Engineer: The target is a putative Fis-like DNA-binding protein from Cellvibrionales: MRGEIGSVTTNTKGALKTAAEDAIRQFIETLDGEETSEFYNLVLAEVEEPLLRVVMEYTANNQSRAAAMLGLNRGTLRKKLRQYNLL

The starting nanobody, numbered sequentially along its chain, is: QVQLAESGGGLVQAGGSLRLSCAASGRTSSIVEEGWFRQAPGKERDFVAGIIIAISKTYYADSVKGRFTITRDNYKNTLYLQMDSLKPEDTAVYYCKGIYYDSSIYRYQAVWGQGTLVTVSS

A model of the two together, with the target as the first chain:
């Protein structure tokens, strides 16, 4: 399938990895040389929120189905949904 | 896009307290991280404290840990810095910084406030 898209890139990474890497590189450019100590947590939050949002949409807000799809127990999923104001 | 405005700076005696505010306006829901930096005369701008908004995770420079507290009122889109046990070494211009995602150009952008002066007299 990869070879069918307009051959703009020979990158062997999947689309998600490529998009994440591009966004992360661009974010680092915004730091303009400033030190950061919480970049891991920032990046994970930026990825986790849309993951949960899309899965909740896909499952029509069914938390049990979403938890099963994500491989999380329902309590863990519900805690994360509250954290991101997705409830 | 996003604008930041600091307030609350002033003159205070060593050992005293001061609270800085940073009001965000514009597309504030796009802000992913905010923080405080400071620049003393003749020195580089140094990190003071920050917050990752989505997870409410706060973090501090070692020099202020235990004395300063960063908080954010997400309803008012206002960042605070409570500064206690102030020392003359804390004298600096304090800047609020935000990082937001500009969906119109698909890039993260940094924005800074104008700065507010804090003077700690001995």
């Amino acid at each position: 399938m990869r070879g069918e898209i307009g051959s703009v890139t020979t990158n062997t990474k999947g689309a998600l990895k490529t998009a994440a890497e591009d966004a992360i590189r661009q974010f680092i450019e915004t730091l303009d040389g400033e030190e950061t100590s919480e970049f891991y947590n920032l990046v994970l939050a930026e990825v986790e929120e849309p993951l949960l949002r899309v899965v909740m949409e896909y499952t029509a807000n069914n938390q049990s189905r979403a938890a099963a799809m994500l491989g999380l127990n329902r309590g863990t999923l519900r805690k994360k949904l509250r954290q991101y104001n997705l409830l | 896009q996003v604008q930041l405005a600091e307030s609350g700076g002033g003159l205070v005696q060593a050992g005293g307290s001061l609270r800085l505010s940073c009001a965000a306006s514009g597309r504030t829901s796009s802000i992913v991280e905010e923080g405080w930096f400071r620049q003393a005369p003749g020195k580089e701008r140094d990190f003071v404290a920050g917050i990752i908004i989505a997870i409410s995770k706060t973090y501090y420079a070692d020099s202020v840990k235990g004395r300063f507290t960063i908080t954010r009122d997400n309803y008012k889109n206002t960042l605070y810095l409570q500064m206690d046990s102030l020392k003359p070494e804390d004298t600096a211009v304090y800047y609020c910084k935000g990082i937001y995602y500009d969906s119109s150009i698909y890039r993260y952008q940094a924005v800074w406030g104008q700065g507010t002066l804090v003077t700690v007299s001995s």

Analyst: Every structure and binding outcome here comes from prediction, not measurement.

Engineer: What are Lys57Pro and Tyr59Phe, together in CDR2, likely to do to binding?

Analyst: Likely diminish it greatly. In the parent, both residues rest against target Glu38, and Lys57 also meets target Asn41. The candidate has no reliable pose to inspect. Proline may distort the backbone and phenylalanine lacks a hydroxyl, but their effects can't be separated.

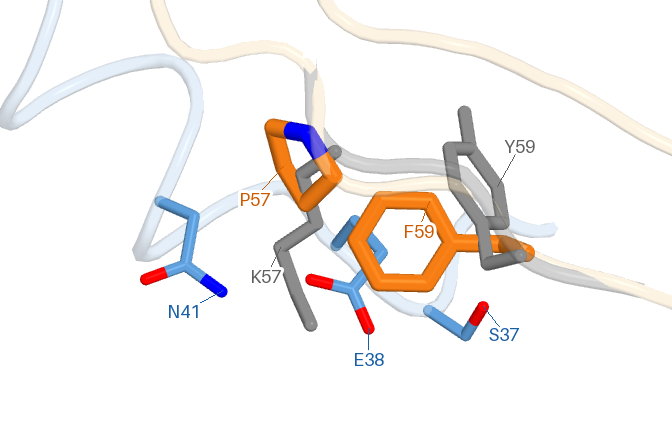
Lys57Pro and Tyr59Phe overlaid on the parent's pose near target Ser37, Glu38 and Asn41, with old side chains gray, new ones orange and target residues blue. Here and below, any dashes link polar atoms that lie close in one sampled model; the text goes by what most predictions agree on, which may be fewer bonds.

Engineer: Good or bad for binding: Val32Thr in CDR1 with Ile55Ala in CDR2?

Analyst: Very bad, by prediction. Val32 touches target Leu42 and Glu46, whereas threonine keeps only Glu46. Ile55 lies against target Gln83 and Tyr84, which alanine merely grazes. Both replacements remove nonpolar surface, so poorer packing is a plausible cause.

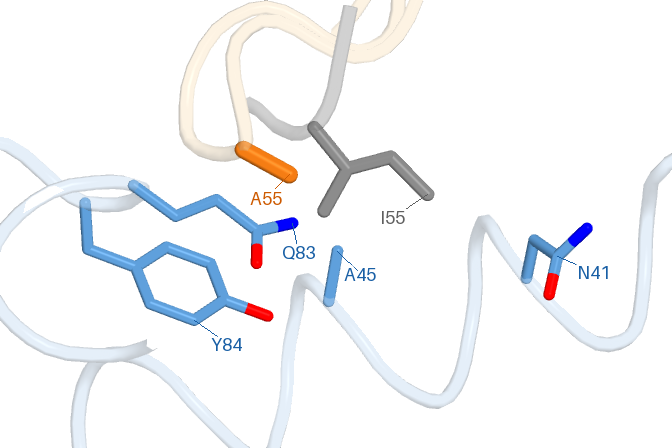
Ile55Ala beside target Asn41, Ala45, Gln83 and Tyr84.

Engineer: How does Lys97Arg in CDR3 change affinity for the target?

Analyst: Probably raises it, and this candidate becomes the parent. The contacts don't explain why: lysine forms a salt bridge with target Glu34, while arginine, though still positive, only brushes target Leu31 and Glu34.

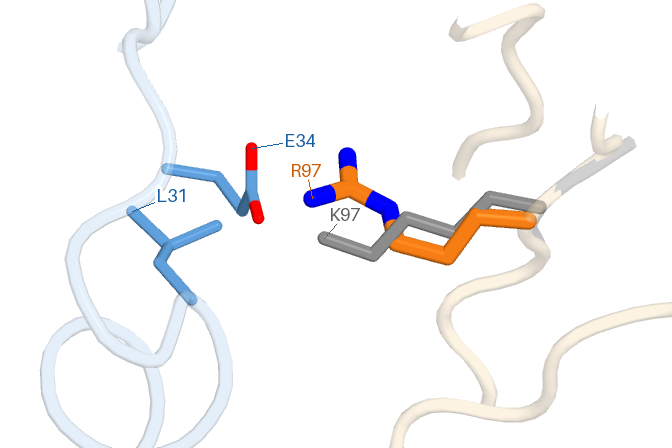
Lys97Arg beside target Leu31 and Glu34.

Engineer: Explain what Ala54Ser in CDR2 does to binding.

Analyst: It leaves predicted binding about the same, so the parent stays. Either small side chain sits against target Tyr84, and the added hydroxyl gains no hydrogen bond to the target.

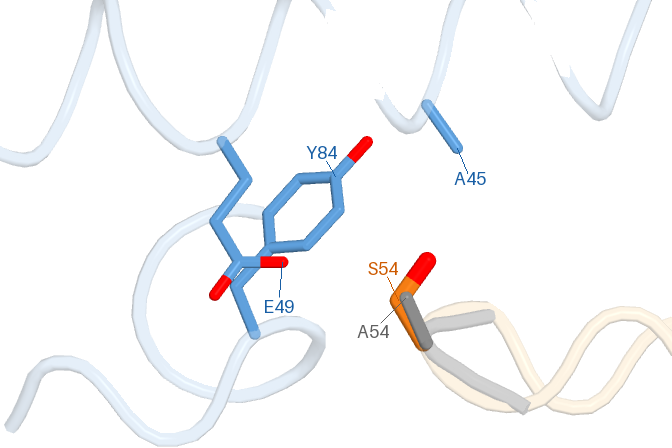
Ala54Ser near target Ala45, Glu49 and Tyr84.

Engineer: Assess whether Glu33Arg in CDR1 with Tyr106Glu in CDR3 damages binding.

Analyst: It doesn't; predicted binding improves, and both carry forward. Glu33 simply touches target Leu42. Arginine keeps that contact, hydrogen-bonds to target Thr30 and forms a salt bridge with target Glu34. Tyr106 has no lasting target contact, and glutamate there just skims target Gln26. Binder Phe47 also gains contact with target Glu34 and Glu35, though binder Arg45 loses its bridge to that Glu34. A positive charge facing this acidic loop seems the likelier contributor, but neither replacement is isolated.

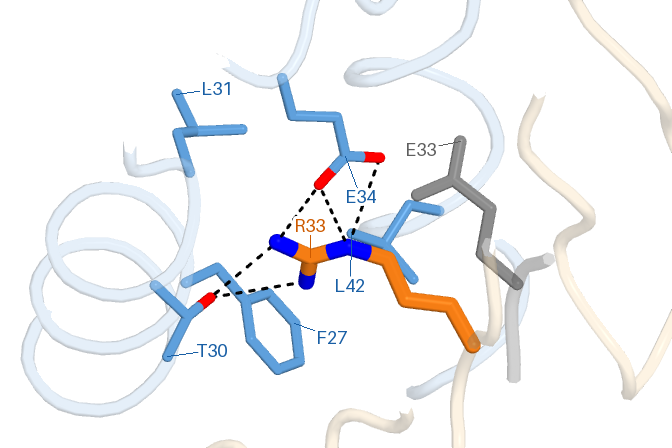
Glu33Arg among target Phe27, Thr30, Leu31, Glu34 and Leu42.

Engineer: Verdict on Ala54Ser with Lys57Asn, both in CDR2?

Analyst: Predicted to be beneficial, making this the new parent. Ser54 meets target Tyr84 just as alanine does. Lys57 only leans on target Glu38, while asparagine's shorter side chain adds a hydrogen bond to it. Since Ala54Ser alone is neutral in an earlier parent, Asn57 probably supplies the gain.

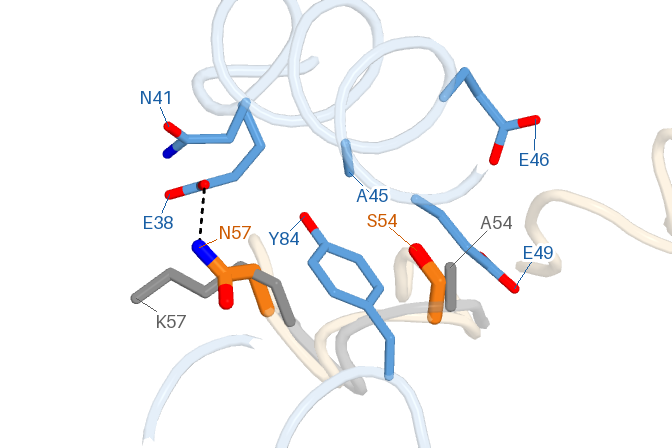
Ala54Ser and Lys57Asn near target Glu38, Asn41 and Tyr84.

Engineer: What are Ser56Gly in CDR2 and Tyr100Phe in CDR3 likely to do to binding?

Analyst: Likely nothing much, and neither is kept. These positions have no persistent contact with the target before or after, so trimming them appears to cost the interface little.

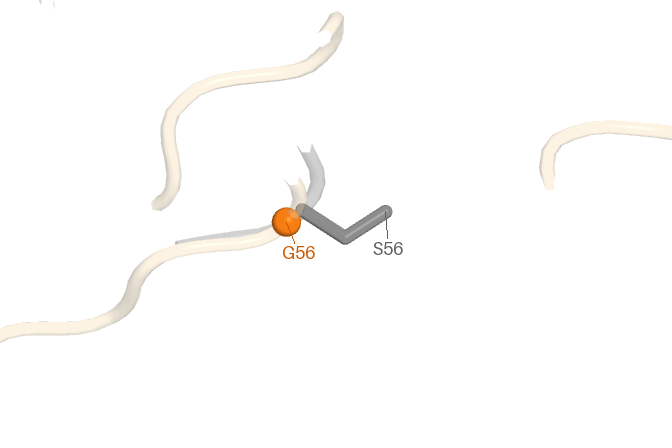
Ser56Gly, with no target residue near enough to draw.

Engineer: Good or bad for binding: Ser29Asp in CDR1?

Analyst: Neither good nor bad in the prediction, so the parent stands. Neither serine nor aspartate engages the target consistently, and the new charge is presumably too remote to matter.

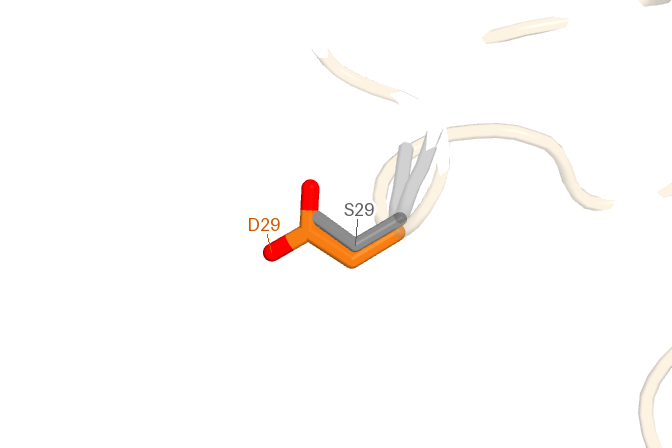
Ser29Asp, with no target residue within drawing range.

Engineer: How do Arg33Glu and Arg97Lys, restoring two starting residues, change affinity?

Analyst: They probably lower it sharply. Binder residue 33 loses its hydrogen bond to target Thr30 and its bridge to target Glu34, and only grazes target Phe27 and Leu42. In this parent, Arg97 bridges to target Glu34 and hydrogen-bonds to the backbone of target Thr30 and Leu31; lysine keeps the bridge but not those bonds. Arginine's several hydrogen-bond donors may offer something beyond charge, although the loss belongs to the pair.

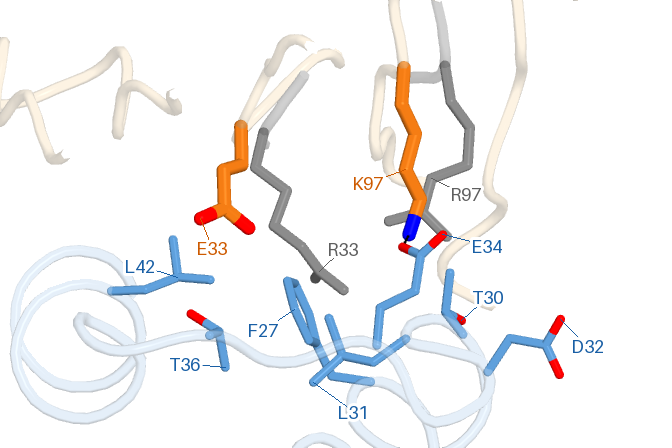
Arg33Glu and Arg97Lys near target Phe27, Thr30, Leu31, Glu34 and Leu42.

Engineer: Explain what Arg107Lys with Tyr108Ser, in CDR3, does to binding.

Analyst: It severely impairs predicted binding. In the parent, Arg107 lies along target Gln26 and forms a salt bridge with target Glu29. Tyr108 covers target Gln26 and Phe27, with a backbone hydrogen bond to that glutamine. No dependable pose emerges for the candidate. Lysine preserves the charge, so I suspect the missing ring, without being able to clear Arg107Lys.

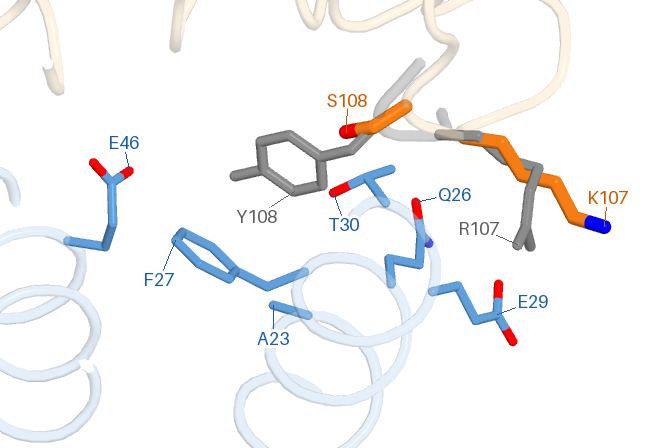
Arg107Lys and Tyr108Ser near target Gln26, Phe27, Glu29 and Thr30.

Engineer: Assess whether Thr58Val in CDR2 with Tyr108Glu damages binding.

Analyst: It does; predicted binding suffers badly, and again the pose is uncertain. The parent's Thr58 hardly reaches target Glu38, so the larger disturbance is probably at binder position 108. There, a ring against target Phe27 gives way to a negative charge on an already acidic target surface.

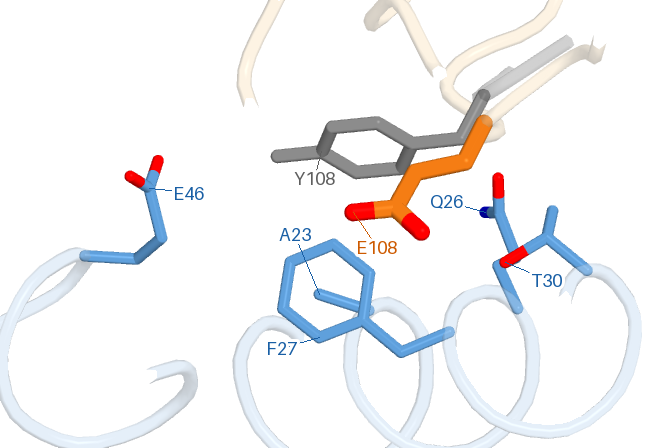
Tyr108Glu overlaid on the parent's pose near target Gln26, Phe27, Thr30 and Glu46.

Engineer: Verdict on Ser56Gly alone?

Analyst: Neutral, as modelled, and it isn't adopted. Neither serine nor glycine holds a contact with the target. Binder Ile52 picks up target Asn41, to no evident benefit.

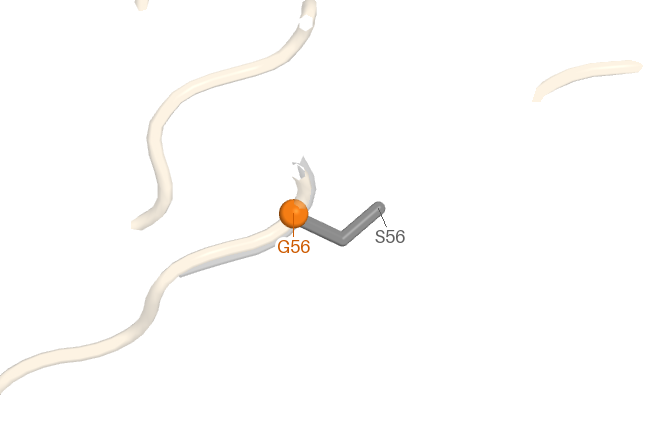
Ser56Gly, with no target residue close enough to show.

Engineer: What are Ile52Val and Ile55Tyr, in CDR2, likely to do to binding?

Analyst: Likely diminish it greatly. Ile52 touches target Glu38 and Leu42, and the shorter valine keeps only Leu42. Tyr55 retains isoleucine's contacts with target Asn41, Ala45, Gln83 and Tyr84, and even adds hydrogen bonds to target Glu48 and Tyr84. The contacts don't readily explain so large a drop. Lost packing at 52 or an awkward fit for the ring at 55 could contribute.

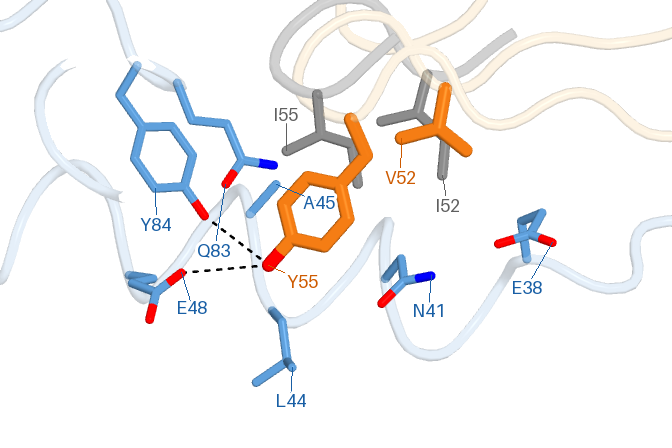
Ile52Val and Ile55Tyr near target Glu38, Asn41, Ala45, Glu48, Gln83 and Tyr84.

Engineer: Good or bad for binding: Tyr100Phe alone?

Analyst: Neither, by prediction, so the parent is unchanged. The ring makes no steady target contact with or without its hydroxyl, which fits the neutral result alongside Ser56Gly.

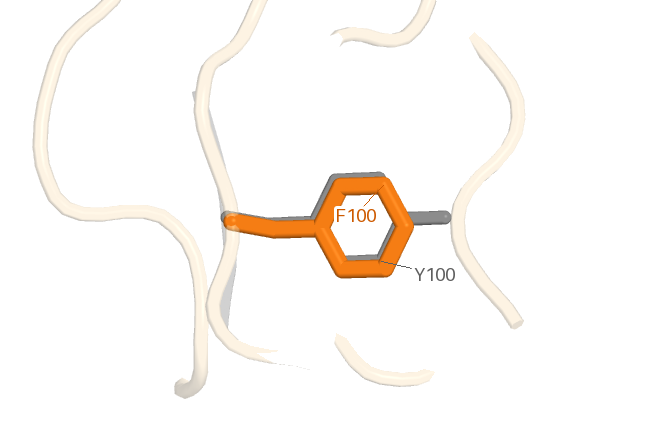
Tyr100Phe, with no target residue near enough to appear.

Engineer: How do Tyr59Asn in CDR2 and Arg107His in CDR3 change affinity?

Analyst: They probably lower it a great deal. Tyr59 spreads across target Glu34, Glu35, Thr36 and Glu38, hydrogen-bonding to Glu34. The smaller asparagine keeps only target Thr36 and gains a hydrogen bond to target Ser37. Histidine, shorter than arginine and mostly uncharged, still touches target Gln26 but loses the bridge to target Glu29. Either loss could matter.

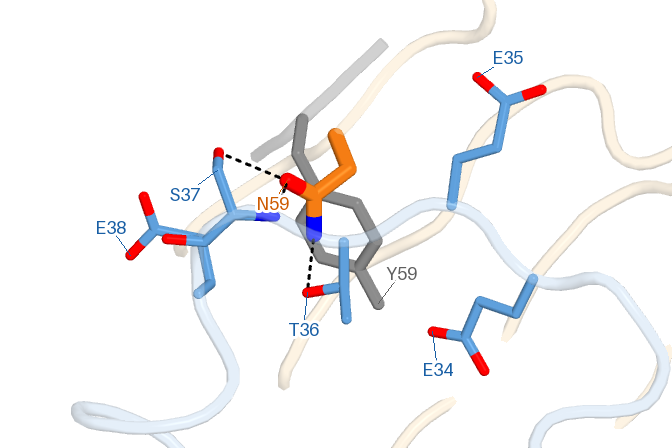
Tyr59Asn beside target Glu34, Glu35, Thr36, Ser37 and Glu38.

Engineer: Explain what Arg107Gly with Tyr108Trp does to binding.

Analyst: It strongly impairs predicted binding. Glycine gives up the bridge to target Glu29 and scarcely meets target Gln26. Tryptophan still covers target Gln26 and Phe27 and adds Thr30, but tyrosine's backbone hydrogen bond is gone. Binder Ile55 and Tyr59 also lose contacts, hinting at a wider shift. Keeping a ring at 108 is apparently not enough to protect this pair.

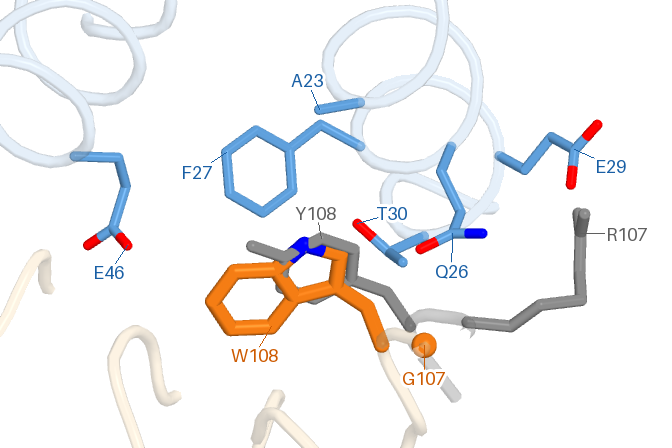
Arg107Gly and Tyr108Trp near target Gln26, Phe27, Glu29 and Thr30.

Engineer: Which design comes out best overall?

Analyst: The one carrying Glu33Arg, Ala54Ser, Lys57Asn, Lys97Arg and Tyr106Glu. Its predicted binding is far better than the starting nanobody's, and its modelled interface is confident. The sequence is: QVQLAESGGGLVQAGGSLRLSCAASGRTSSIVREGWFRQAPGKERDFVAGIIISISNTYYADSVKGRFTITRDNYKNTLYLQMDSLKPEDTAVYYCRGIYYDSSIERYQAVWGQGTLVTVSS

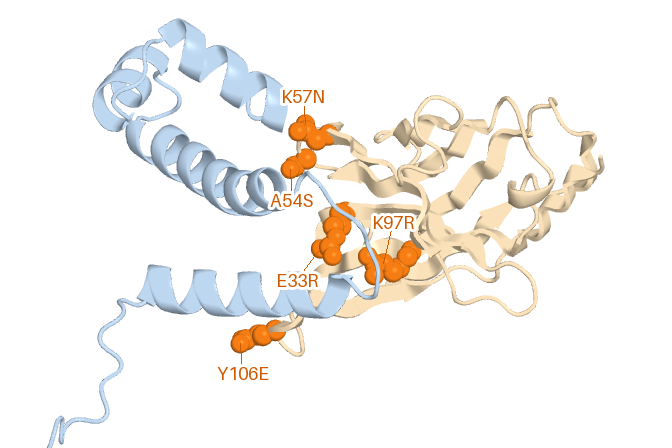
The final complex, with the target pale blue, the binder pale orange and side chains differing from the start as orange spheres.

Engineer: What does this target want from a binder?

Analyst: The predictions favor positive charge and hydrogen-bond donors around the target's acidic loop. Binder Arg33 and Arg97 converge on target Glu34 and bond to the neighboring helix end, while binder Asn57 hydrogen-bonds to target Glu38. Aromatic binder residues Phe37, Phe47 and Tyr59 lie against the same loop, and framework Arg45 bridges to target Asp32.

On the helices, they favor keeping nonpolar binder Ile52 against target Leu42 and Ile55 against target Ala45, Gln83 and Tyr84, with a small residue at 54. Binder Arg107 supplies a long positive side chain for target Glu29, and Tyr108 a ring for target Gln26 and Phe27.

They disfavor reverting the arginines at binder positions 33 and 97, introducing proline at 57, or disturbing 32, 52, 55, 59, 107 and 108, though all that evidence comes from paired replacements. The replacements tried at 29, 56 and 100 make little difference, and extra hydrogen bonds alone don't guarantee better predicted binding.